# Fitting a minibinder to UreE

On urease accessory protein UreE, our 69-residue minibinder covers a surface built mostly from beta strands, where hydrophobic side chains lie among charged and polar ones. The binder meets it with two helices and a trailing loop. All structures and binding effects here are model predictions, so experiments could tell a different story.

Target: MIRATSIIRRDAVDSDRVVDIITLDHGDRHRRRIMMNADGGTAFLLDLDRADVLEDGDAIRLDSGWLVAVKAAPEKLIKVSTENPLDLLTLAWHIGNRHVPAEITLEAIYIGYDHVLLDMLQGLGAKTKFVDRPFRPVRGAYHHHEHGGHSGDQHHGHGHG

Starting binder: LAEFERDFRHLMRAYRRRPEASDAFIDAYDRGDSDEEQARLRAEFLREYAREQRISRALLRKHFDLDLQ

In silico complex, binder last:
């Protein structure tokens, strides 16, 4: 069984040592221990001492010394926008109350598909559109506390409900 | 939209199965189960991985232009 116990950050990756590429969604980019199968068929056990975040362009160092480059997968997301910027802040608060993963920018909020949340946002007048893009949800300061215990605390940290 | 929601639920089930297959292998690896059992569980993981990839690609292709209006 091939093991990988370290991550090489993007600015230190030697492209001549890269033997495969793995395309990962946001949940799979935040792991401590998981079986992985790279796009070219390299199978390995990711086995880190502690959970870490793999960013687009990072590399996973195999025990052989060879590298598997990380690409962030595009994911089907809902782009949430408003004409009034203050309304967007209000929507971020509502989304936060539901404890779902959200990426927040000055122009829009991005969430995974959630029928109930979509209905609420549209009811509040938000403009919603499907987009395909990498997803980097924000992390809450106390994302395991609050509001009835149905937070986004899932094994994978994926944005699905 | 109803068709997308069915397809999305199908993908979400695949997203659960792959990590479960990963966990089953890791548990066997940690216990030091036989090489045969570890190989069986690795093969199961690879099947679930391939299944998830197929479902994911199909969903993205089928619903490329979906408009929420």
């Amino acid at each position: 069984m091939i093991r990988a116990t370290s991550i090489i950050r993007r600015d230190a990756v030697d492209s001549d040592r890269v033997v495969d590429i793995i395309t990962l969604d946001h949940g799979d980019r935040h792991r401590r221990r998981i079986m992985m199968n790279a796009d070219g068929g390299t199978a390995f056990l990711l086995d880190l001492d502690r959970a870490d975040v793999l960013e687009d362009g990072d590399a996973i160092r195999l025990d052989s010394g060879w590298l598997v480059a990380v690409k962030a997968a595009p994911e089907k997301l809902i782009k949430v926008s408003t004409e009034n910027p203050l309304d967007l802040l209000t929507l971020a608060w509502h989304i936060g109350n539901r404890h779902v993963p959200a990426e927040i920018t000055l122009e829009a909020i991005y969430i995974g598909y959630d029928h109930v949340l979509l209905d609420m946002l549209q009811g509040l007048g938000a403009k919603t559109k499907f987009v395909d893009r990498p997803f980097r949800p924000v992390r809450g300061a106390y994302h395991h506390h609050e509001h009835g215990g149905h937070s986004g605390d899932q094994h994978h940290g994926h944005g699905h409900g | 939209l109803a068709e997308f929601e069915r397809d999305f639920r199908h993908l979400m089930r695949a997203y659960r199965r792959r990590p479960e297959a990963s966990d089953a292998f890791i548990d066997a690896y940690d216990r030091g189960d036989s090489d045969e059992e570890q190989a069986r569980l690795r093969a199961e993981f690879l099947r679930e991985y391939a299944r998830e990839q197929r479902i994911s690609r199909a969903l993205l292709r089928k619903h490329f232009d979906l408009d929420l209006q």

Each mutant changes the best binder so far, the incumbent, and is compared with it.

## 1. Phe4 to Met, Asp30 to Tyr

In the binder's first helix, Phe4 rests against UreE's Lys76, Tyr113 and Phe130, while Asp30 forms a salt bridge with UreE's Arg33. The predicted verdict is strongly detrimental. No reliable bound structure emerges. Losing the ring, the charge pair or both could be responsible.

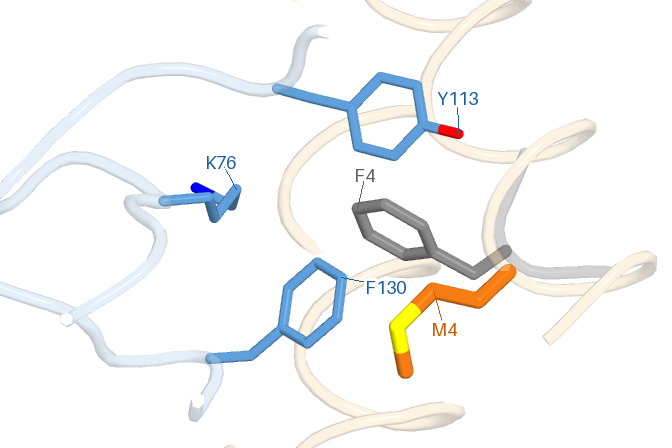
Phe4 to Met beside UreE's Lys76, Tyr113 and Phe130, with the old side chain gray, the new one orange and target residues blue. Throughout, dashed lines are the polar contacts of just the one model drawn; the discussion ignores those that don't recur across predictions.

## 2. Leu46 to Phe, Leu68 to Phe

Leu46, in the second helix, touches UreE's Asn37. Leu68, in the tail, nestles among UreE's Ile78, Leu118, Thr128, Lys129 and Phe130. The modelled interaction loses much of its strength, and the binder's placement becomes uncertain. A ring may crowd Leu68's niche, though neither change is tested alone.

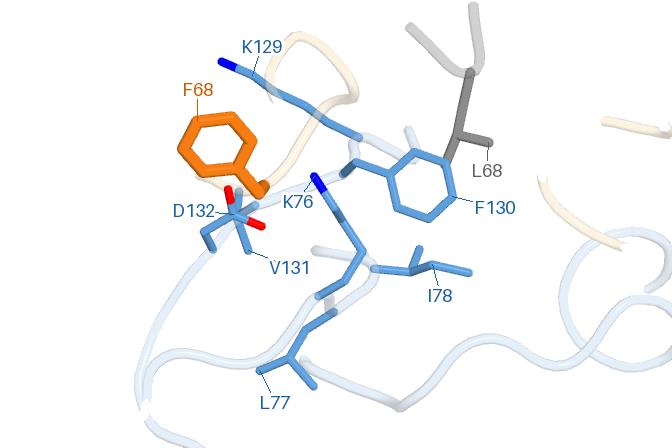
Leu68 to Phe, overlaid on the incumbent's pose near UreE's Ile78, Lys129 and Phe130.

## 3. Phe4 to Trp, Glu5 to Phe

Both original residues lean on UreE's Tyr113, and Glu5 also hydrogen-bonds to it and to nearby His115. In the prediction, this looks like a worse binder than the incumbent. With no dependable structure, excess bulk and lost hydrogen bonds are only possible explanations.

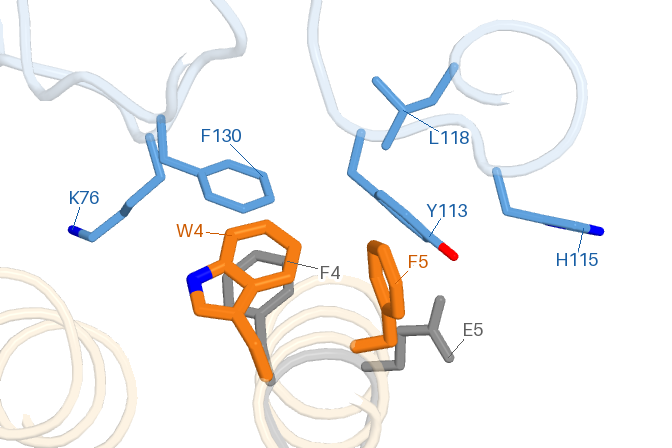
Phe4 to Trp and Glu5 to Phe near UreE's Tyr113, His115 and Phe130.

## 4. Phe4 to Leu

Here Phe4, which touches UreE's Lys76, Tyr113 and Phe130, changes alone. The computed effect is detrimental, so the starting binder remains the incumbent. The new contacts are unclear, but since leucine is also hydrophobic, this aromatic patch probably prefers phenylalanine's flat ring.

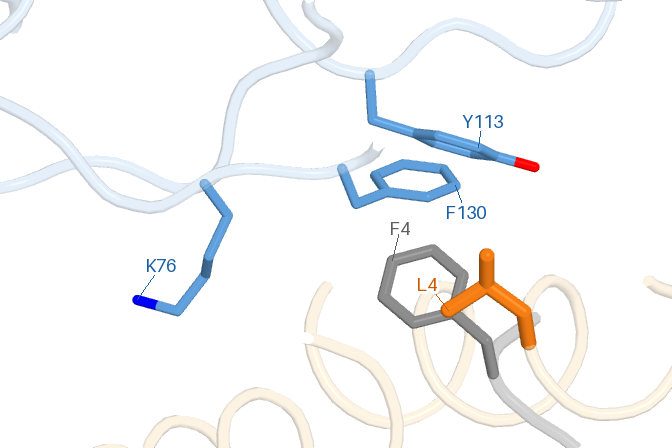
Phe4 to Leu beside UreE's Lys76, Tyr113 and Phe130.

## 5. Gln69 to Asn

Gln69 ends the binder's tail and has no lasting contact with UreE. The predicted interaction gains strength, making this mutant the incumbent. Asn69 only grazes UreE's Gln122 and Thr128. The shorter amide may fit more easily, although such light contacts do not explain the gain.

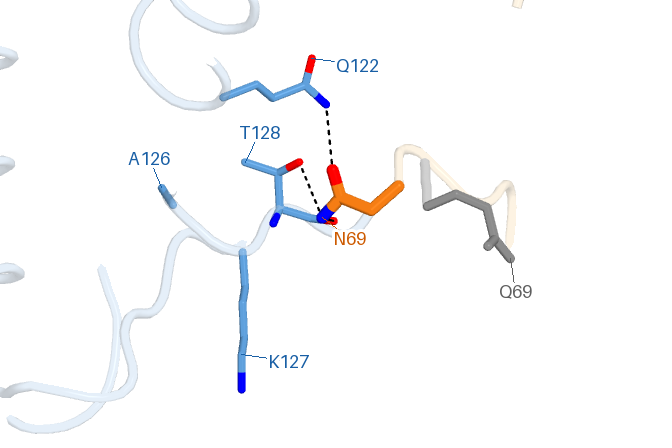
Gln69 to Asn near UreE's Gln122, Ala126, Lys127 and Thr128.

## 6. Asn69 to Tyr

The asparagine brushing UreE's Gln122 and Thr128 now becomes aromatic. As modelled, this looks like a far worse binder, and Asn69 stays. The mutant cannot be placed reliably. Perhaps this end of the tail needs a compact polar group.

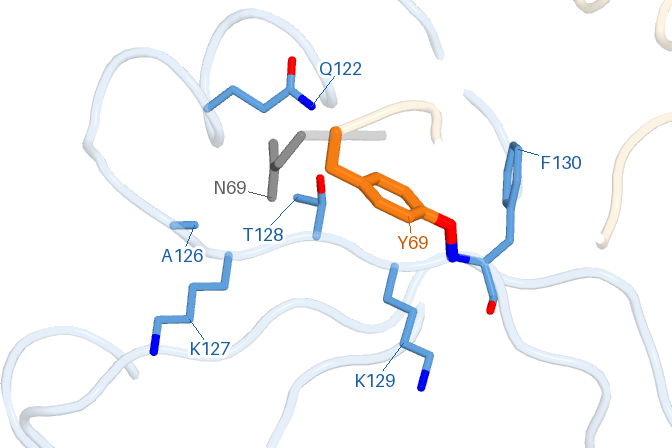
Asn69 to Tyr near UreE's Gln122 and Ala126 through Phe130.

## 7. Tyr49 to Asn

Tyr49, in the second helix, lies against UreE's Asn37 and hydrogen-bonds to its backbone. The change is predicted to be detrimental. Asn49 scarcely reaches that residue, suggesting it is too short. Contacts gained elsewhere, including a hydrogen bond from the binder's Ser56 to UreE's Lys76, apparently fail to compensate.

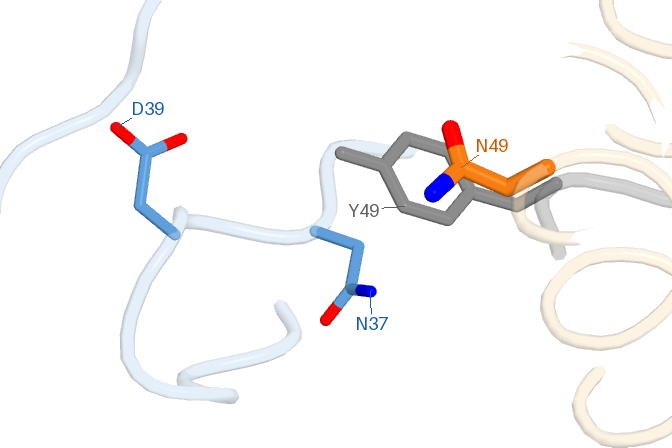
Tyr49 to Asn beside UreE's Asn37 and Asp39.

## 8. Pro19 to Leu

Pro19 sits in the first helix, just brushing UreE's Arg31. The computed interaction strengthens, and Leu19 is carried forward. It makes only glancing contact with UreE's Arg31 and Ile34, but the binder's Tyr15 gains a hydrogen bond to that arginine, and two close pairings of like charges disappear. Proline disrupts helices, so replacing it may let its neighbours settle.

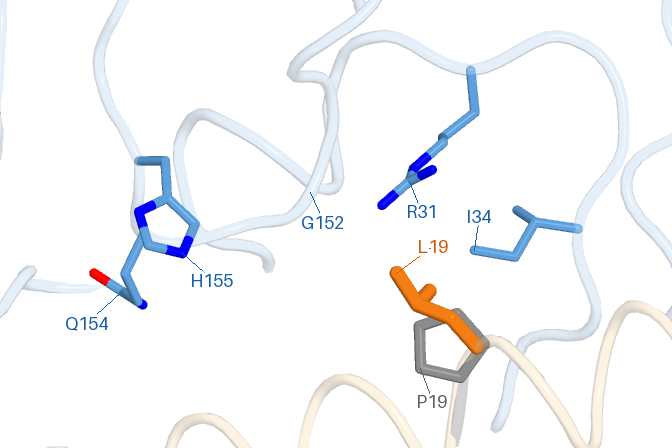
Pro19 to Leu near UreE's Arg31 and Ile34.

## 9. Ser22 to Thr

Ser22, in the first helix, touches UreE's Met35 and hydrogen-bonds to its backbone. The mutant looks like a far worse binder in the prediction, with no trustworthy bound arrangement. Threonine keeps the hydroxyl, so its extra methyl group probably lacks room this close to the target's backbone.

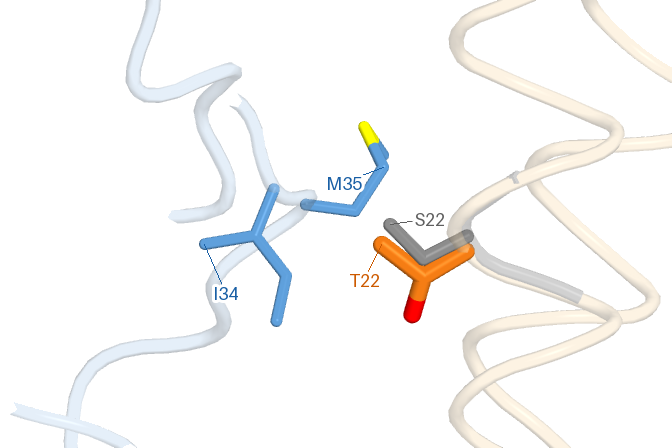
Ser22 to Thr, overlaid on the incumbent's pose beside UreE's Ile34 and Met35.

## 10. Tyr49 to Ser, Leu68 to Glu

Tyr49 holds UreE's Asn37, while Leu68 fills the niche around UreE's Ile78, Leu118 and Phe130. The modelled verdict is detrimental. The binder shifts: Ser49 manages a hydrogen bond to the target's Asn37, but Glu68 finds no steady partner, and Phe4 loses UreE's Phe130. A charge probably suits the greasy niche poorly, though either change could contribute.

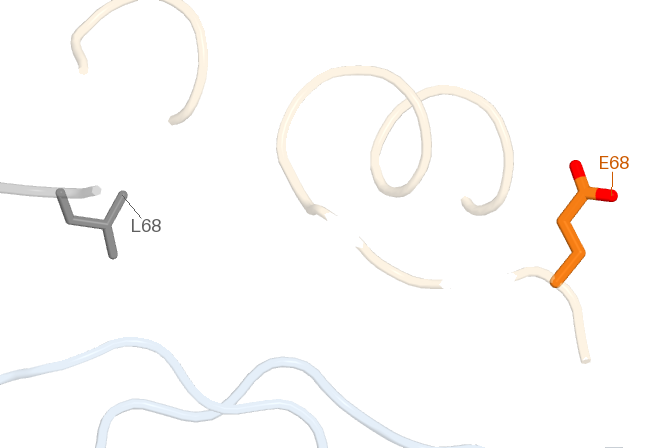
Leu68 to Glu, with the old binder overlaid on the new pose and no target residue close enough to draw.

## 11. Arg42 to Leu, Leu66 to Arg

Arg42, in the second helix, rests on UreE's Met1 and Met35, and Leu66, in the tail, skims UreE's Phe130. The predicted interaction gains strength, so both changes join the incumbent.

Leu42 lightly touches UreE's Met35 and Ala43. Arg66 forms a backbone-to-backbone hydrogen bond with UreE's Phe130, and the binder's Ile26, Tyr29 and Asp65 add packing. A better-seated tail may help, but the new bond does not use arginine's side chain, and neither change can take sole credit.

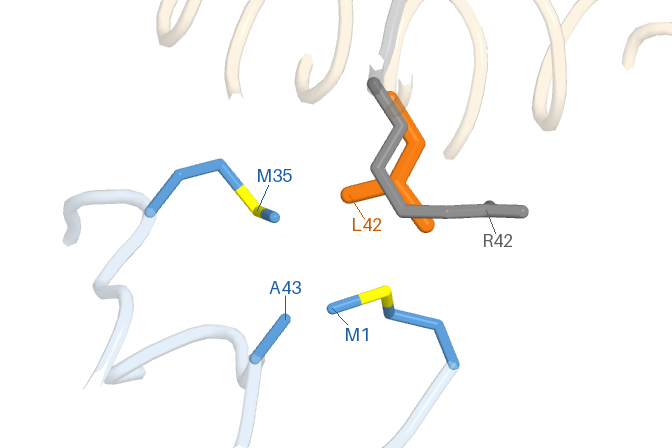
Arg42 to Leu near UreE's Met1, Met35 and Ala43.

## 12. Asn69 to Gln

In the current incumbent, Asn69 touches UreE's Lys127 and hydrogen-bonds to the target's Ala126 backbone and Thr128 backbone and side chain. Restoring glutamine gives what looks, computationally, like a far worse binder. Gln69 holds no stable contact, and the binder's His63 loses its hydrogen bond to UreE's Lys76. One extra methylene probably puts the amide out of register.

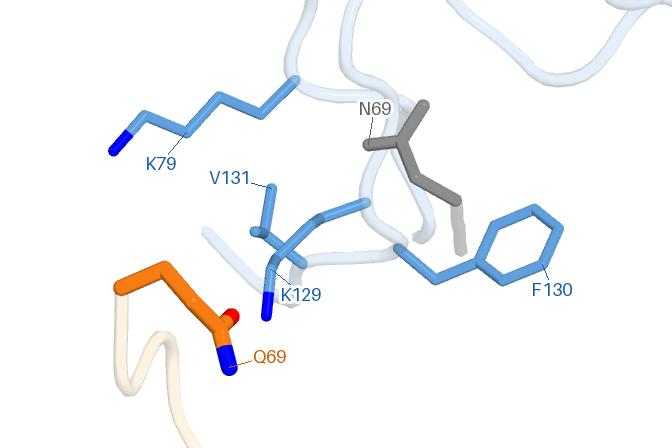
Asn69 to Gln, with the old binder overlaid on the new pose near UreE's Lys79, Lys129, Phe130 and Val131.

## 13. Arg18 to Val, Ile26 to Tyr

In the first helix, Arg18 forms a salt bridge with UreE's Asp28, and Ile26 sits against UreE's Arg33, Ile34 and Leu45. The computed verdict is severely detrimental, and the binding geometry is unresolved. Valine cannot keep the bridge and tyrosine may be too bulky, but their effects cannot be separated.

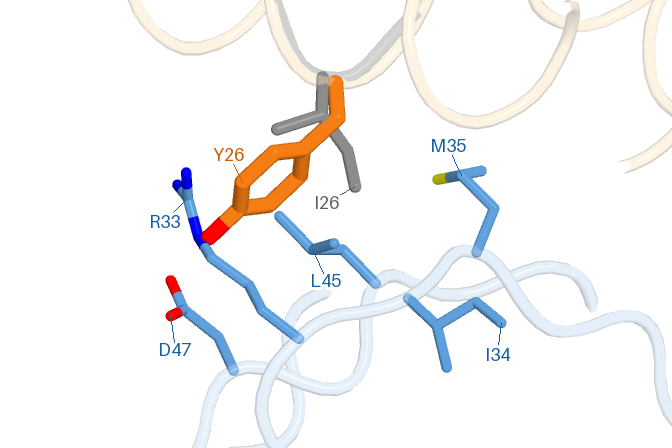
Ile26 to Tyr, overlaid on the incumbent's pose near UreE's Arg33, Ile34 and Leu45.

## 14. Phe64 to Pro

Phe64, in the tail, makes only marginal contact with UreE's Lys76 and Phe130. The modelled interaction grows stronger, and this mutant becomes the incumbent. Pro64 touches the same pair just as lightly, while Leu42 gains packing against UreE's Met1. Proline may help by stiffening the loop in a useful shape.

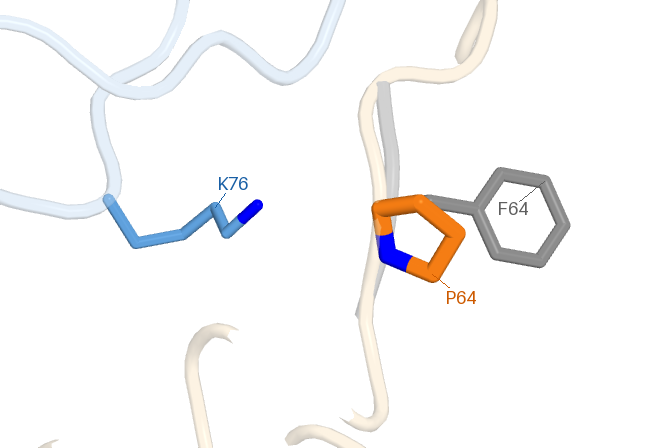
Phe64 to Pro beside UreE's Lys76.

## 15. Asp65 to Asn

The tail's Asp65 lies against UreE's Phe130 and Val131 and hydrogen-bonds to the backbone of UreE's Asp132, close to that residue's negative charge. The mutant is predicted to bind neither better nor worse, so Asp65 stays. Asn65 keeps the packing and the hydrogen bond without the repulsion, suggesting that charge matters little here.

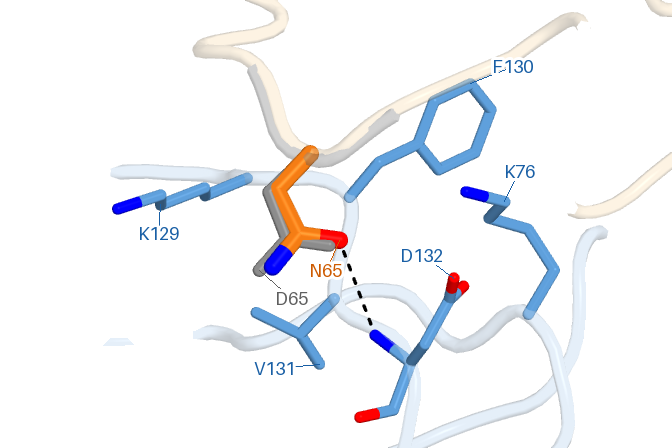
Asp65 to Asn near UreE's Phe130, Val131 and Asp132.

## 16. Pro64 to Glu

Pro64 sits at the fringe of UreE's Lys76 and Phe130. The predicted interaction loses strength against the incumbent. Glu64 brings its negative charge near UreE's Asp132, and the binder's Leu1, Phe4 and Glu5 each lose a contact, although others form at UreE's Lys76. Repulsion and a looser loop are both plausible causes.

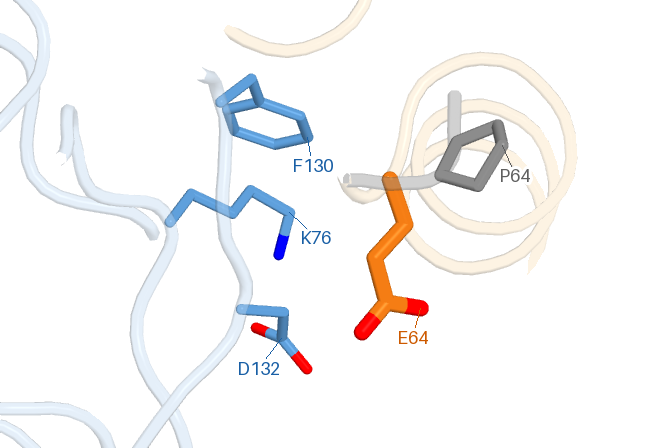
Pro64 to Glu near UreE's Lys76, Phe130 and Asp132.

## What UreE wants from a binder

The best design in the series is mutant 14, which carries Pro19 to Leu, Arg42 to Leu, Phe64 to Pro, Leu66 to Arg and Gln69 to Asn. It is predicted to bind far better than the start, and its interface is modelled with confidence.

Final binder: LAEFERDFRHLMRAYRRRLEASDAFIDAYDRGDSDEEQARLLAEFLREYAREQRISRALLRKHPDRDLN

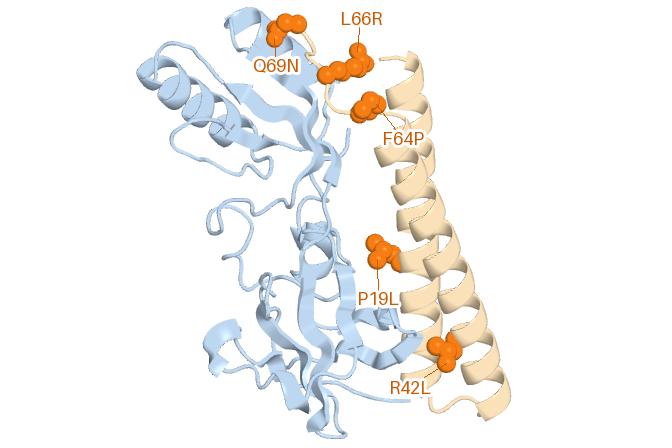
The final complex, with UreE pale blue, the binder pale orange and side chains that differ from the start as orange spheres.

Along the binder's helices, the predictions favor phenylalanine at 4 against UreE's Tyr113 and Phe130, a small serine at 22 against UreE's Met35, and a tyrosine at 49 that reaches UreE's Asn37. They prefer leucine to proline at 19. The best design also keeps Ile26 and the salt bridges from Arg18 and Asp30, though these are tested only in paired changes.

In the tail, they favor proline at 64, aspartate or asparagine at 65, and asparagine at 69, with hydrogen bonds running along the target's backbone from Ala126 to Asp132. Paired changes also support Leu68 in its hydrophobic niche, and Leu42 together with Arg66.

The predictions argue against adding bulk at close contacts, shortening side chains that must reach the target, and placing glutamate at 64 or, probably, 68. At positions 22 and 69, even one extra carbon carries a large predicted cost.